A phenylalanine stands on one helix of this target, a predicted acetyltransferase from Actinomycetes, and the starting minibinder gathers several nonpolar side chains around it. Every structure and binding outcome described here comes from computation, and none has been measured.

The target sequence is: MAPVLVEPDIRFHASFLELVEEWGEGLMHGFSLEPEDDVSTPDGFATWVRTLLAEETVPRKPSFVTSTTRWIVEDDAVLGSVQLRHELNEFLAAVGGHVGYGVRPSARRRGLARFAMAGILDIARERGLGRVMVSCDVDNIGSRRTIEGAGGVFQDVVPGLAGRPYRRYWIDLD

The 81-residue binder starts as: MKFDVKDTKEFIKLVEEYMDKHGIDVELTDETIKGLEKFLKNMDKNGFDIKDNLKNIVAFLSAFSDPGSVESIERQFFPSD

This is the structural model for those sequences.
């Protein structure tokens, strides 16, 4: 089966737990999973999924903006996540950008990040955004290629996560 | 300017002067300062001049001022391989 972008859905709980175990102690970018989320139980996972869906219109924290989350799914397995922030607050304008994503380790280098980027950019167009900002760690060659392949035009290098150098890009959606 | 842990007070003064000049109202708590020390150490290691990047530093201060925001930022906001 070809990969698809779908809304977060409770039917993927078992697959999601396998993904968490595979990822181990690594940062699971693009999932919006917080320390207080208890995804180990069906009720906790369902609450978290409802939170992700509600973020379309209700910011999860006072300092956050609203966002759209999609999961990358292939053969009923969750392989990753991509998020579109609907606007840029001060932090997002500085470095966080409009788009975040992550692909589980075993599914990397299959073009899934590019697939997810294309799909989330379609959603950005539907929402009327004229352009989006995306950034990546300068050492993250895979993400750099994904962003540039999606039409990203380089802007500059700024301090990002933990003060590390990040490349900022703009993608025109017209 | 290179960051030295003993110069934290001078750094805070620069940040406060920038915020005051630009009308930015962010409270510098002990927790906020601890998050910034890691951030500044890595900026120095990677060759960023603190004075040239005060705007970005202050933008991160807003993210650090919310409870749990540093961990949330690390988990959520950036593309990964």
């Amino acid at each position: 089966m070809a990969p698809v972008l779908v809304e977060p859905d409770i039917r993927f709980h078992a697959s999601f737990l396998e993904l968490v175990e595979e990822w181990g102690e690594g940062l699971m970018h693009g999932f919006s999973l917080e320390p207080e989320d208890d995804v180990s139980t069906p009720d906790g996972f369902a609450t978290w999924v409802r939170t992700l869906l509600a973020e379309e219109t209700v910011p999860r924290k006072p300092s956050f903006v609203t966002s759209t989350t999609r999961w990358i799914v292939e053969d009923d397995a969750v392989l990753g996540s991509v998020q579109l922030r609907h606007e840029l607050n001060e932090f997002l304008a500085a470095v966080g950008g409009h788009v975040g994503y992550g692909v589980r380790p075993s599914a990397r280098r299959r073009g899934l990040a590019r697939f997810a980027m294309a799909g989330i950019l379609d959603i950005a167009r539907e929402r009327g955004l004229g352009r989006v900002m995306v950034s990546c760690d300068v050492d993250n060659i895979g993400s750099r290629r994904t962003i540039e392949g999606a039409g990203g035009v380089f802007q500059d290098v700024v301090p990002g996560l933990a003060g590390r150098p990040y490349r900022r890009y703009w993608i025109d959606l017209d | 300017m290179k960051f030295d842990v003993k110069d934290t007070k001078e750094f805070i003064k620069l940040v406060e002067e920038y915020m005051d000049k630009h009308g930015i109202d962010v409270e510098l708590t002990d927790e906020t300062i601890k998050g910034l020390e890691k951030f500044l150490k890595n900026m120095d290691k990677n060759g960023f001049d603190i004075k040239d990047n005060l705007k970005n530093i202050v933008a991160f201060l807003s993210a650090f001022s919310d409870p749990g925001s540093v961990e949330s930022i690390e988990r959520q906001f950036f593309p990964s391989d």

That phenylalanine is the target's Phe91. Each mutant carries one or more swaps in the binder and is compared with the parent sequence, meaning the best design up to that point.

In the binder's tail, Ser80 rests against the target's His29 and forms a backbone hydrogen bond with its Tyr101. What is the expected affinity change for S80G? None to speak of, and the parent sequence stays. Gly80 gives up His29 but keeps the Tyr101 bond and adds a backbone bond to target Ser143, which suggests that the main chain does much of the work here.

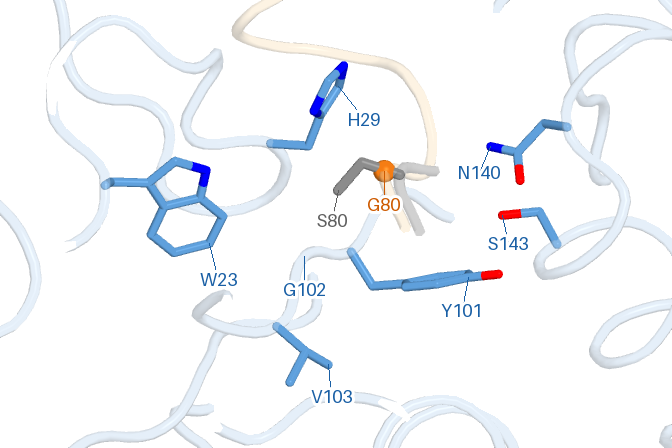
The S80G site near target His29, Tyr101 and Ser143, with the old side chain in gray, the new residue in orange and target residues in blue. Each close-up shows one of several predicted models, with close polar atoms joined by dashes; the text goes by what most predictions agree on, which may be fewer bonds.

Phe39, in the binder's second helix, lies against target Pro159, Ala162 and Gly163. Binder Asp66, in the third, hydrogen-bonds to target Ser63, and Glu74, in the fourth, leans on target Leu161. Would F39Y+D66E+E74S be predicted to mature affinity? Yes, and all three swaps are carried forward. Tyr39 adds a hydrogen bond to the backbone of target Gly160, Ser74 bonds through its backbone to target His29, and Glu66 only grazes Ser63 and its neighbors. A ring with a hydroxyl plausibly suits a stretch of exposed target backbone, but the credit cannot be divided.

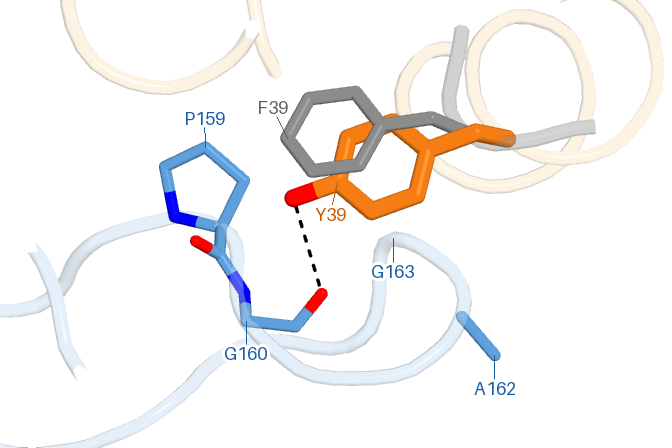
F39Y beside target Pro159, Gly160, Ala162 and Gly163.

Phe48, in the loop after the binder's second helix, covers target Val157, Val158, Pro159 and Pro165. The terminal Asp81 touches target Gly142 and makes a backbone bond to target Arg108. Does F48N+D81E strengthen or weaken the modelled complex? It weakens it greatly and is dropped. The mutant cannot be placed reliably, so its contacts are unknown. Taking a ring off a nonpolar patch seems a likelier cause than lengthening an acid, though the swaps are not separated here.

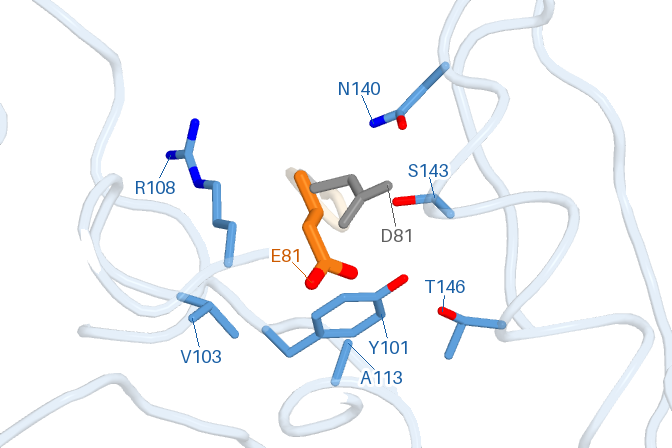
D81E with target Tyr101, Arg108, Asn140 and Ser143.

Pro67, in the binder's third helix, makes a backbone hydrogen bond to target Lys61. What affinity change is expected from P67G? A decrease, so the swap is left behind. Gly67 hardly reaches Lys61, and binder Tyr39 loses its packing against target Gly160. Glycine's flexibility may loosen this part of the binder.

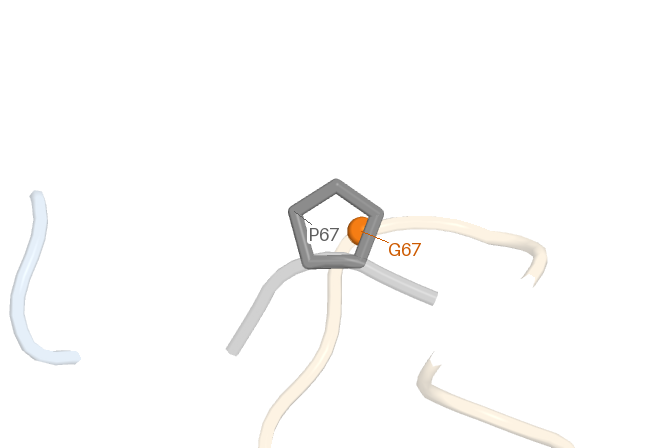
The P67G site, with no target residue near enough to be drawn.

Gln76, in the binder's fourth helix, touches target Ser32 and bonds through its backbone to target Arg85. In the tail, Pro79 lies against target Tyr101 and Ser135, while Ser80 meets His29 and Tyr101. Would Q76T+P79F+S80Q count as affinity-maturing in the prediction? No, affinity stays about flat, and the parent sequence stands. Thr76 and Gln80 make only glancing contacts, Phe79 forms a backbone bond to target Ser143, and binder Asn56 gains a bond to the backbone of target Ala94. The contacts do not clearly explain why so much rearrangement costs so little.

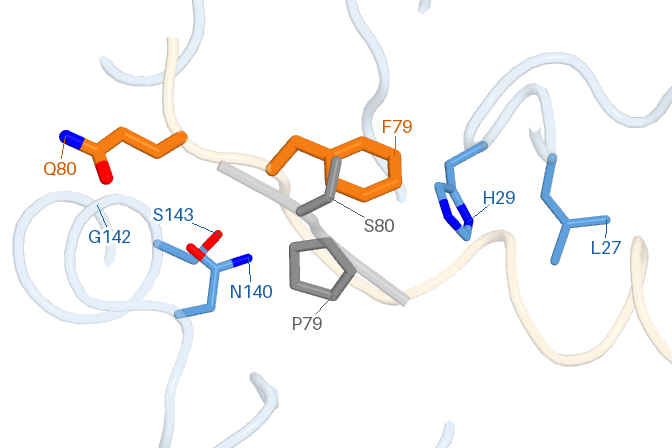
P79F+S80Q near target His29, Asn140 and Ser143, with the old binder laid onto the new pose.

Asn46, in the binder's second helix, touches target Pro165, and Pro67 has its backbone bond to target Lys61. Is N46Y+P67F predicted to strengthen or weaken the complex? It strengthens it and becomes the parent sequence. Tyr46 keeps Pro165 and hydrogen-bonds to target Arg164, while Phe67 settles against target Phe64. Binder Val70 also reaches target Leu161, although Tyr39 lets go of target Gly160. Both new rings find suitable partners, and either or both could account for the gain.

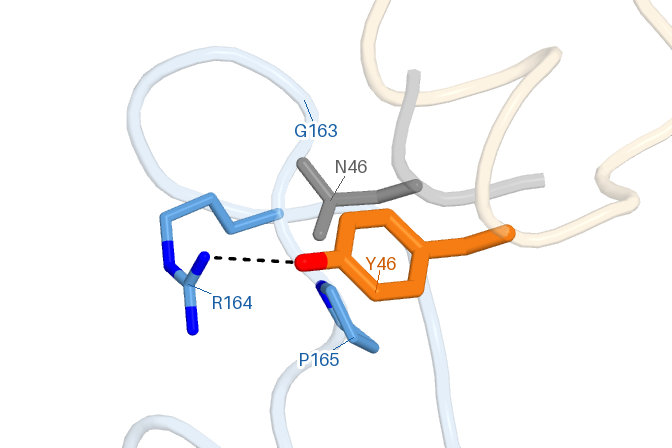
N46Y beside target Gly163, Arg164 and Pro165.

Phe77, in the binder's fourth helix, nestles among target Arg85, Phe91 and Leu92, with a backbone bond to Arg85. How is affinity expected to change with F77H? It decreases, and Phe77 stays. His77 keeps the backbone bond, but its side chain holds only Phe91. The smaller, more polar ring probably fills this largely nonpolar pocket less well.

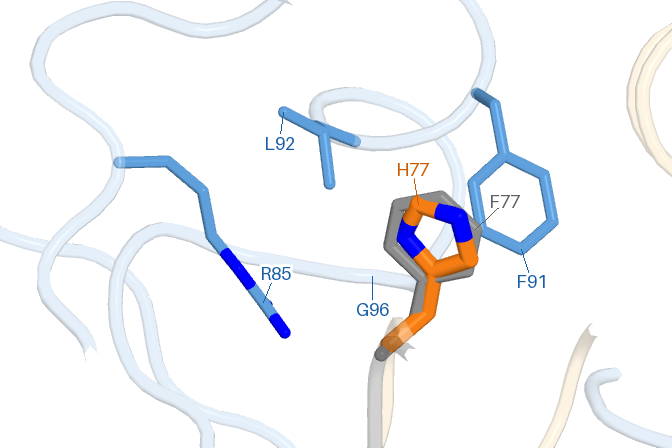
F77H among target Arg85, Phe91 and Leu92.

Binder Glu66 now hydrogen-bonds to target Ser63 and touches target Phe64. Would the reversion E66D be expected to mature affinity? No, it makes little difference and is not kept. Asp66 retains the Ser63 bond and trades Phe64 for a backbone bond to target Lys61. Either acid apparently serves, which hints that D66E contributed little to the earlier gain.

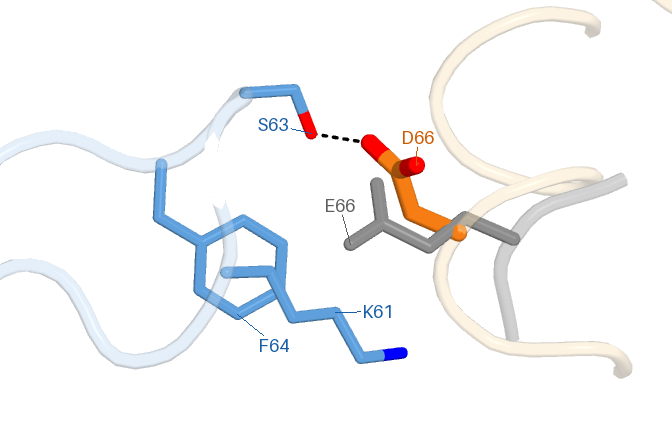
E66D beside target Lys61, Ser63 and Phe64.

Phe60, in the binder's third helix, by now only brushes target Phe91 and Ala162. Does F60A strengthen or weaken the computed complex? It does neither, and the parent sequence is unchanged. Ala60 has no lasting contact with the target. A few contacts slip elsewhere, while binder Tyr46 gains one with target Arg164. The ring seems to have been too loosely engaged to be missed.

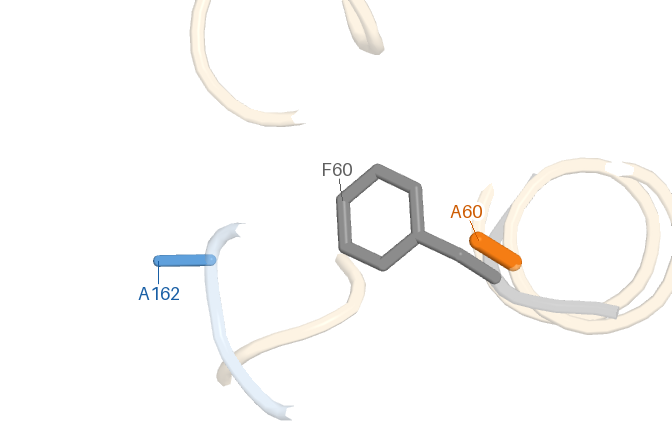
F60A near target Ala162.

Binder Phe77 still sits among target Arg85, Phe91 and Leu92. What is the expected affinity change for F77Y? An increase, and the swap is carried forward. Tyr77 keeps the same partners and the backbone bond to Arg85. Elsewhere, binder Gln76 gains a hydrogen bond to target Ser32, and binder Asp81 a salt bridge with target Arg108. The hydroxyl shows no bond of its own, so the local contacts leave the gain unexplained, though tyrosine does preserve the six-membered ring that histidine lacks.

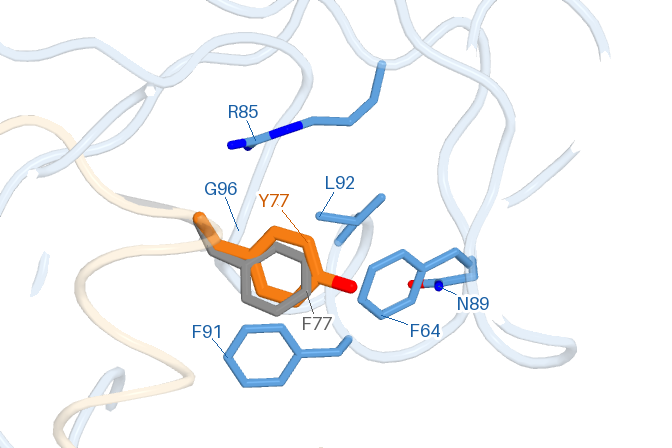
F77Y among target Phe64, Arg85, Asn89, Phe91 and Leu92.

Next door, binder Gln76 hydrogen-bonds to target Ser32, touches target Phe64 and has a backbone bond to target Arg85. Would Q76R be an affinity-maturing swap, as modelled? Yes, and the mutant becomes the parent sequence. Arg76 keeps Phe64 and forms salt bridges with target Glu34 and Glu55. Pairing with these acids, which neither glutamine nor threonine can do by charge, probably outweighs both the nearby positive charge of target Arg60 and the loss of binder Asp81's salt bridge.

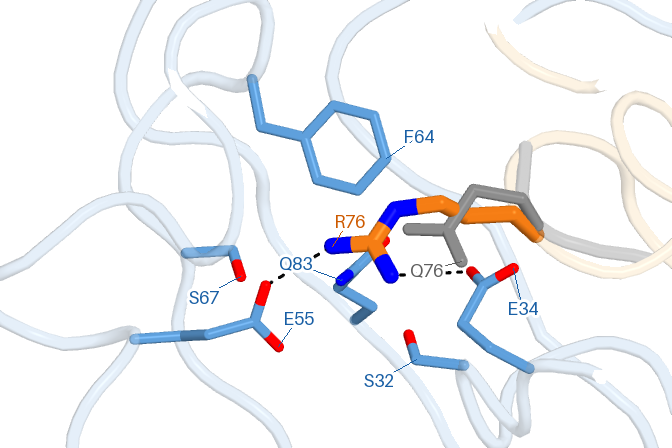
Q76R with target Ser32, Glu34, Glu55 and Phe64.

Binder Tyr77 lies against target Arg85, Phe91 and Leu92. Does Y77K strengthen or weaken the predicted complex? It weakens it severely and is discarded. Lys77 is out of the pocket altogether, just skimming target Gly24, and binder Ile73 loses Phe91. A flexible cation is presumably a poor match for a nonpolar pocket bordered by arginine.

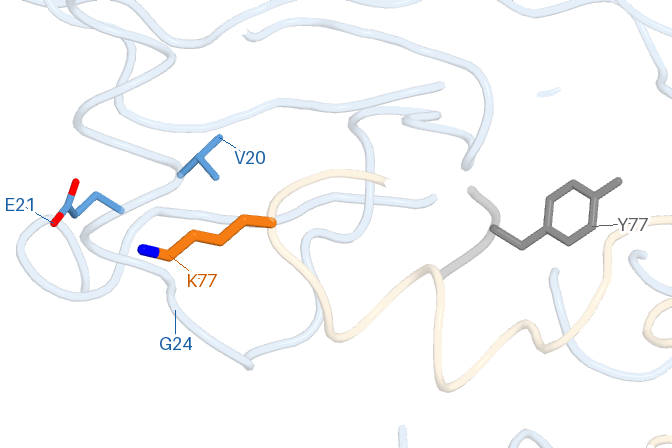
Y77K near target Val20, Glu21 and Gly24, with the old binder laid onto the new pose.

Binder Lys6 has no regular contact with the target, and Asp81 only brushes target Arg108, Asn140 and Gly142. Arg75, in the binder's fourth helix, touches target Met28 and hydrogen-bonds to the backbone at target Gly30 and Leu33. What affinity change is expected for K6E+R75K+D81A? Hardly any, so the parent sequence remains. Lys75 keeps both bonds while losing Met28, Glu6 stays clear of the target, and Ala81 grazes Asn140. The swaps appear to be either peripheral or conservative enough to preserve what matters.

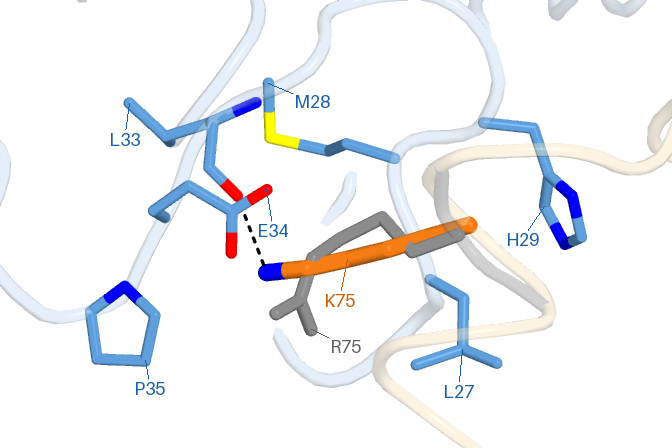
R75K beside target Met28, His29 and Leu33.

Binder Phe48 continues to cover target Val157, Val158, Pro159 and Pro165. Would F48R be predicted to mature affinity? No, it erodes affinity drastically and is rejected. No dependable binding arrangement emerges. Since this swap comes alone, it shows that the position matters, most likely because valines and prolines offer a good surface to a ring and nothing to a charge.

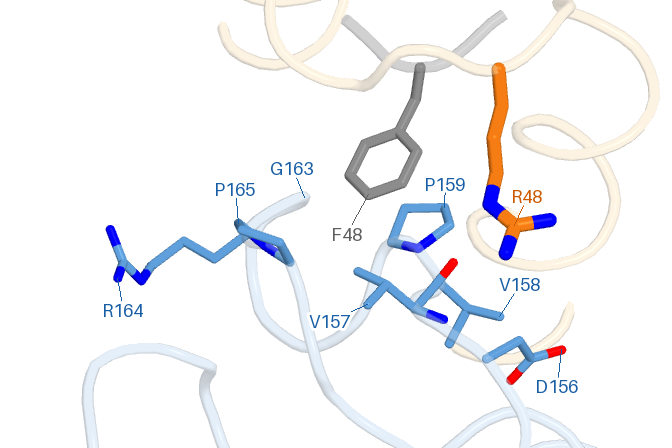
F48R near target Val157, Val158, Pro159 and Pro165, with the mutant laid onto the earlier design's pose.

Binder Phe48 lies on that same patch, Glu66 bonds to target Ser63, and Arg75 meets target Met28, Gly30 and Leu33. Does F48E+E66D+R75K strengthen or weaken the modelled complex? It weakens it sharply, and none of the swaps is kept. Asp66 and Lys75 preserve their predecessors' contacts, but Glu48 finds no stable partner, and binder Tyr39 and Tyr46 each lose a contact nearby. The other two swaps have been tolerated before, so F48E is the likely cause: neither sign of charge seems to suit the patch.

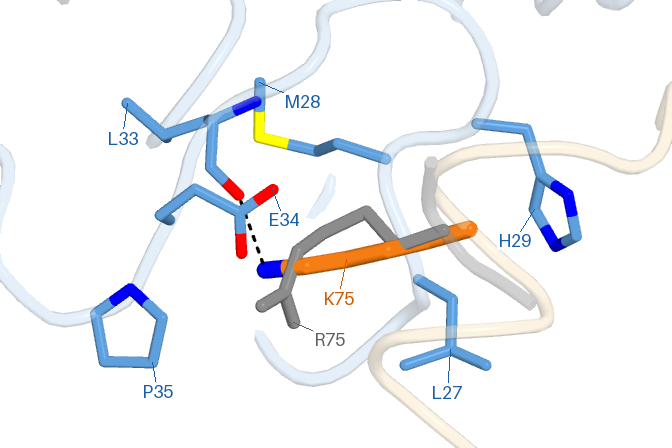
R75K in this mutant, beside target Met28, His29 and Leu33.

Asn53, in the binder's third helix, touches target Pro159, and Tyr77 occupies its pocket by target Phe91. Binder Pro79 rests on target Tyr101 and Ser143, with a backbone bond to target Asn140. What is the expected affinity change for N53Y+Y77L+P79E? A large decrease, and the parent sequence holds. Tyr53 adds target Val158, and Glu79 keeps its packing but loses the Asn140 bond. Leu77 retains only Phe91, giving up target Arg85 and Leu92. That fits a preference for a large ring at position 77, although the other swaps may share the blame.

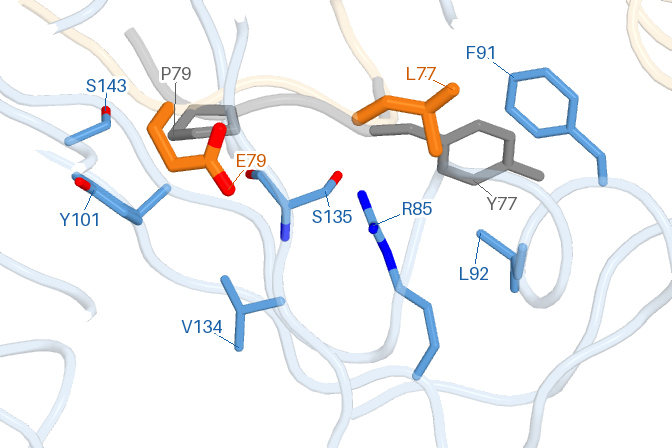
Y77L+P79E with target Arg85, Phe91, Leu92, Tyr101 and Ser143.

Binder Glu66 bonds to target Ser63, and Ile73, in the fourth helix, spans target Phe91 and Leu161. Would E66R+I73V mature affinity in the prediction? No, it erodes affinity heavily and is set aside. Arg66 still bonds to Ser63, while the shorter Val73 reaches only Phe91, and binder Val70 loses target Ala162. Thinner nonpolar packing could be responsible, as could a new positive charge near target Lys61. Neither swap is tested alone.

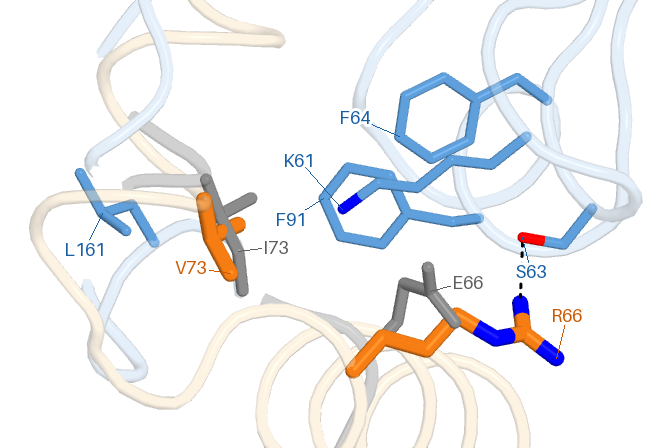
E66R+I73V with target Lys61, Ser63, Phe64, Phe91 and Leu161.

Asp81, at the binder's tip, lightly touches target Arg108, Asn140 and Gly142. Is D81G expected to strengthen or weaken the complex? It weakens it and is not adopted. Gly81 has no persistent contact, binder Pro79 loses target Ser143, and binder Ser80 loses its bond to target Val103. Alanine was tolerated here alongside other swaps, so added flexibility is a likelier reason than lost charge, though the contacts do not settle it.

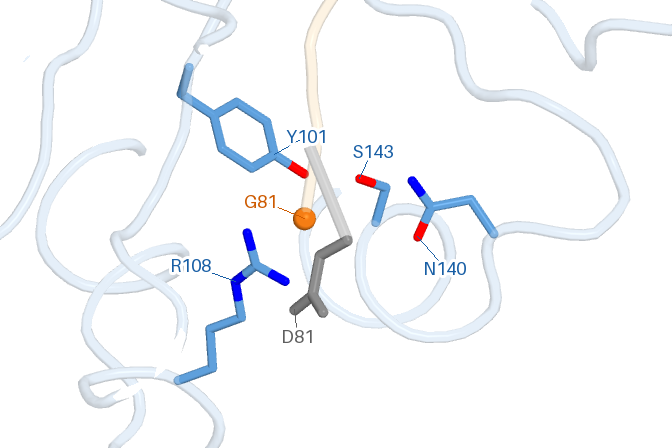
The D81G site with target Tyr101, Arg108, Asn140 and Ser143.

The best design overall carries F39Y+N46Y+D66E+P67F+E74S+Q76R+F77Y. It is predicted to bind far better than the starting design, with a confidently modelled interface.

Its sequence is: MKFDVKDTKEFIKLVEEYMDKHGIDVELTDETIKGLEKYLKNMDKYGFDIKDNLKNIVAFLSAFSEFGSVESISRRYFPSD

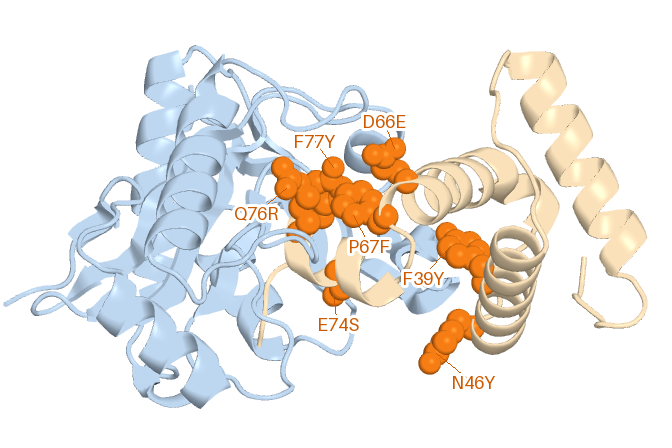
The whole final complex, with the target in pale blue, the binder in pale orange and the side chains that differ from the start as orange spheres.

For this target, the predictions favor aromatic rings at two nonpolar sites. Binder position 48 does best with phenylalanine over target Val157, Val158, Pro159 and Pro165. Position 77 does best with tyrosine, then phenylalanine, among target Arg85, Phe91 and Leu92. Binder Ile73 and the unvaried Phe78 extend the nonpolar cover from target Phe91 to Leu161. At position 76 the predictions favor arginine, which can reach target Glu34 and Glu55.

Around this core, binder Tyr39 and Tyr46 combine packing with hydrogen bonds along target residues 159 to 165, Phe67 meets target Phe64, and Ser74 bonds to target His29, although each was gained only in combination. There is latitude at binder positions 60 and 80, for either acid at 66, and apparently for either arginine or lysine at 75.

The predictions argue against polar or charged side chains at binder position 48, against lysine, histidine and probably leucine at 77, against glycine at 67 or 81, and against pairing arginine at 66 with a shorter side chain at 73.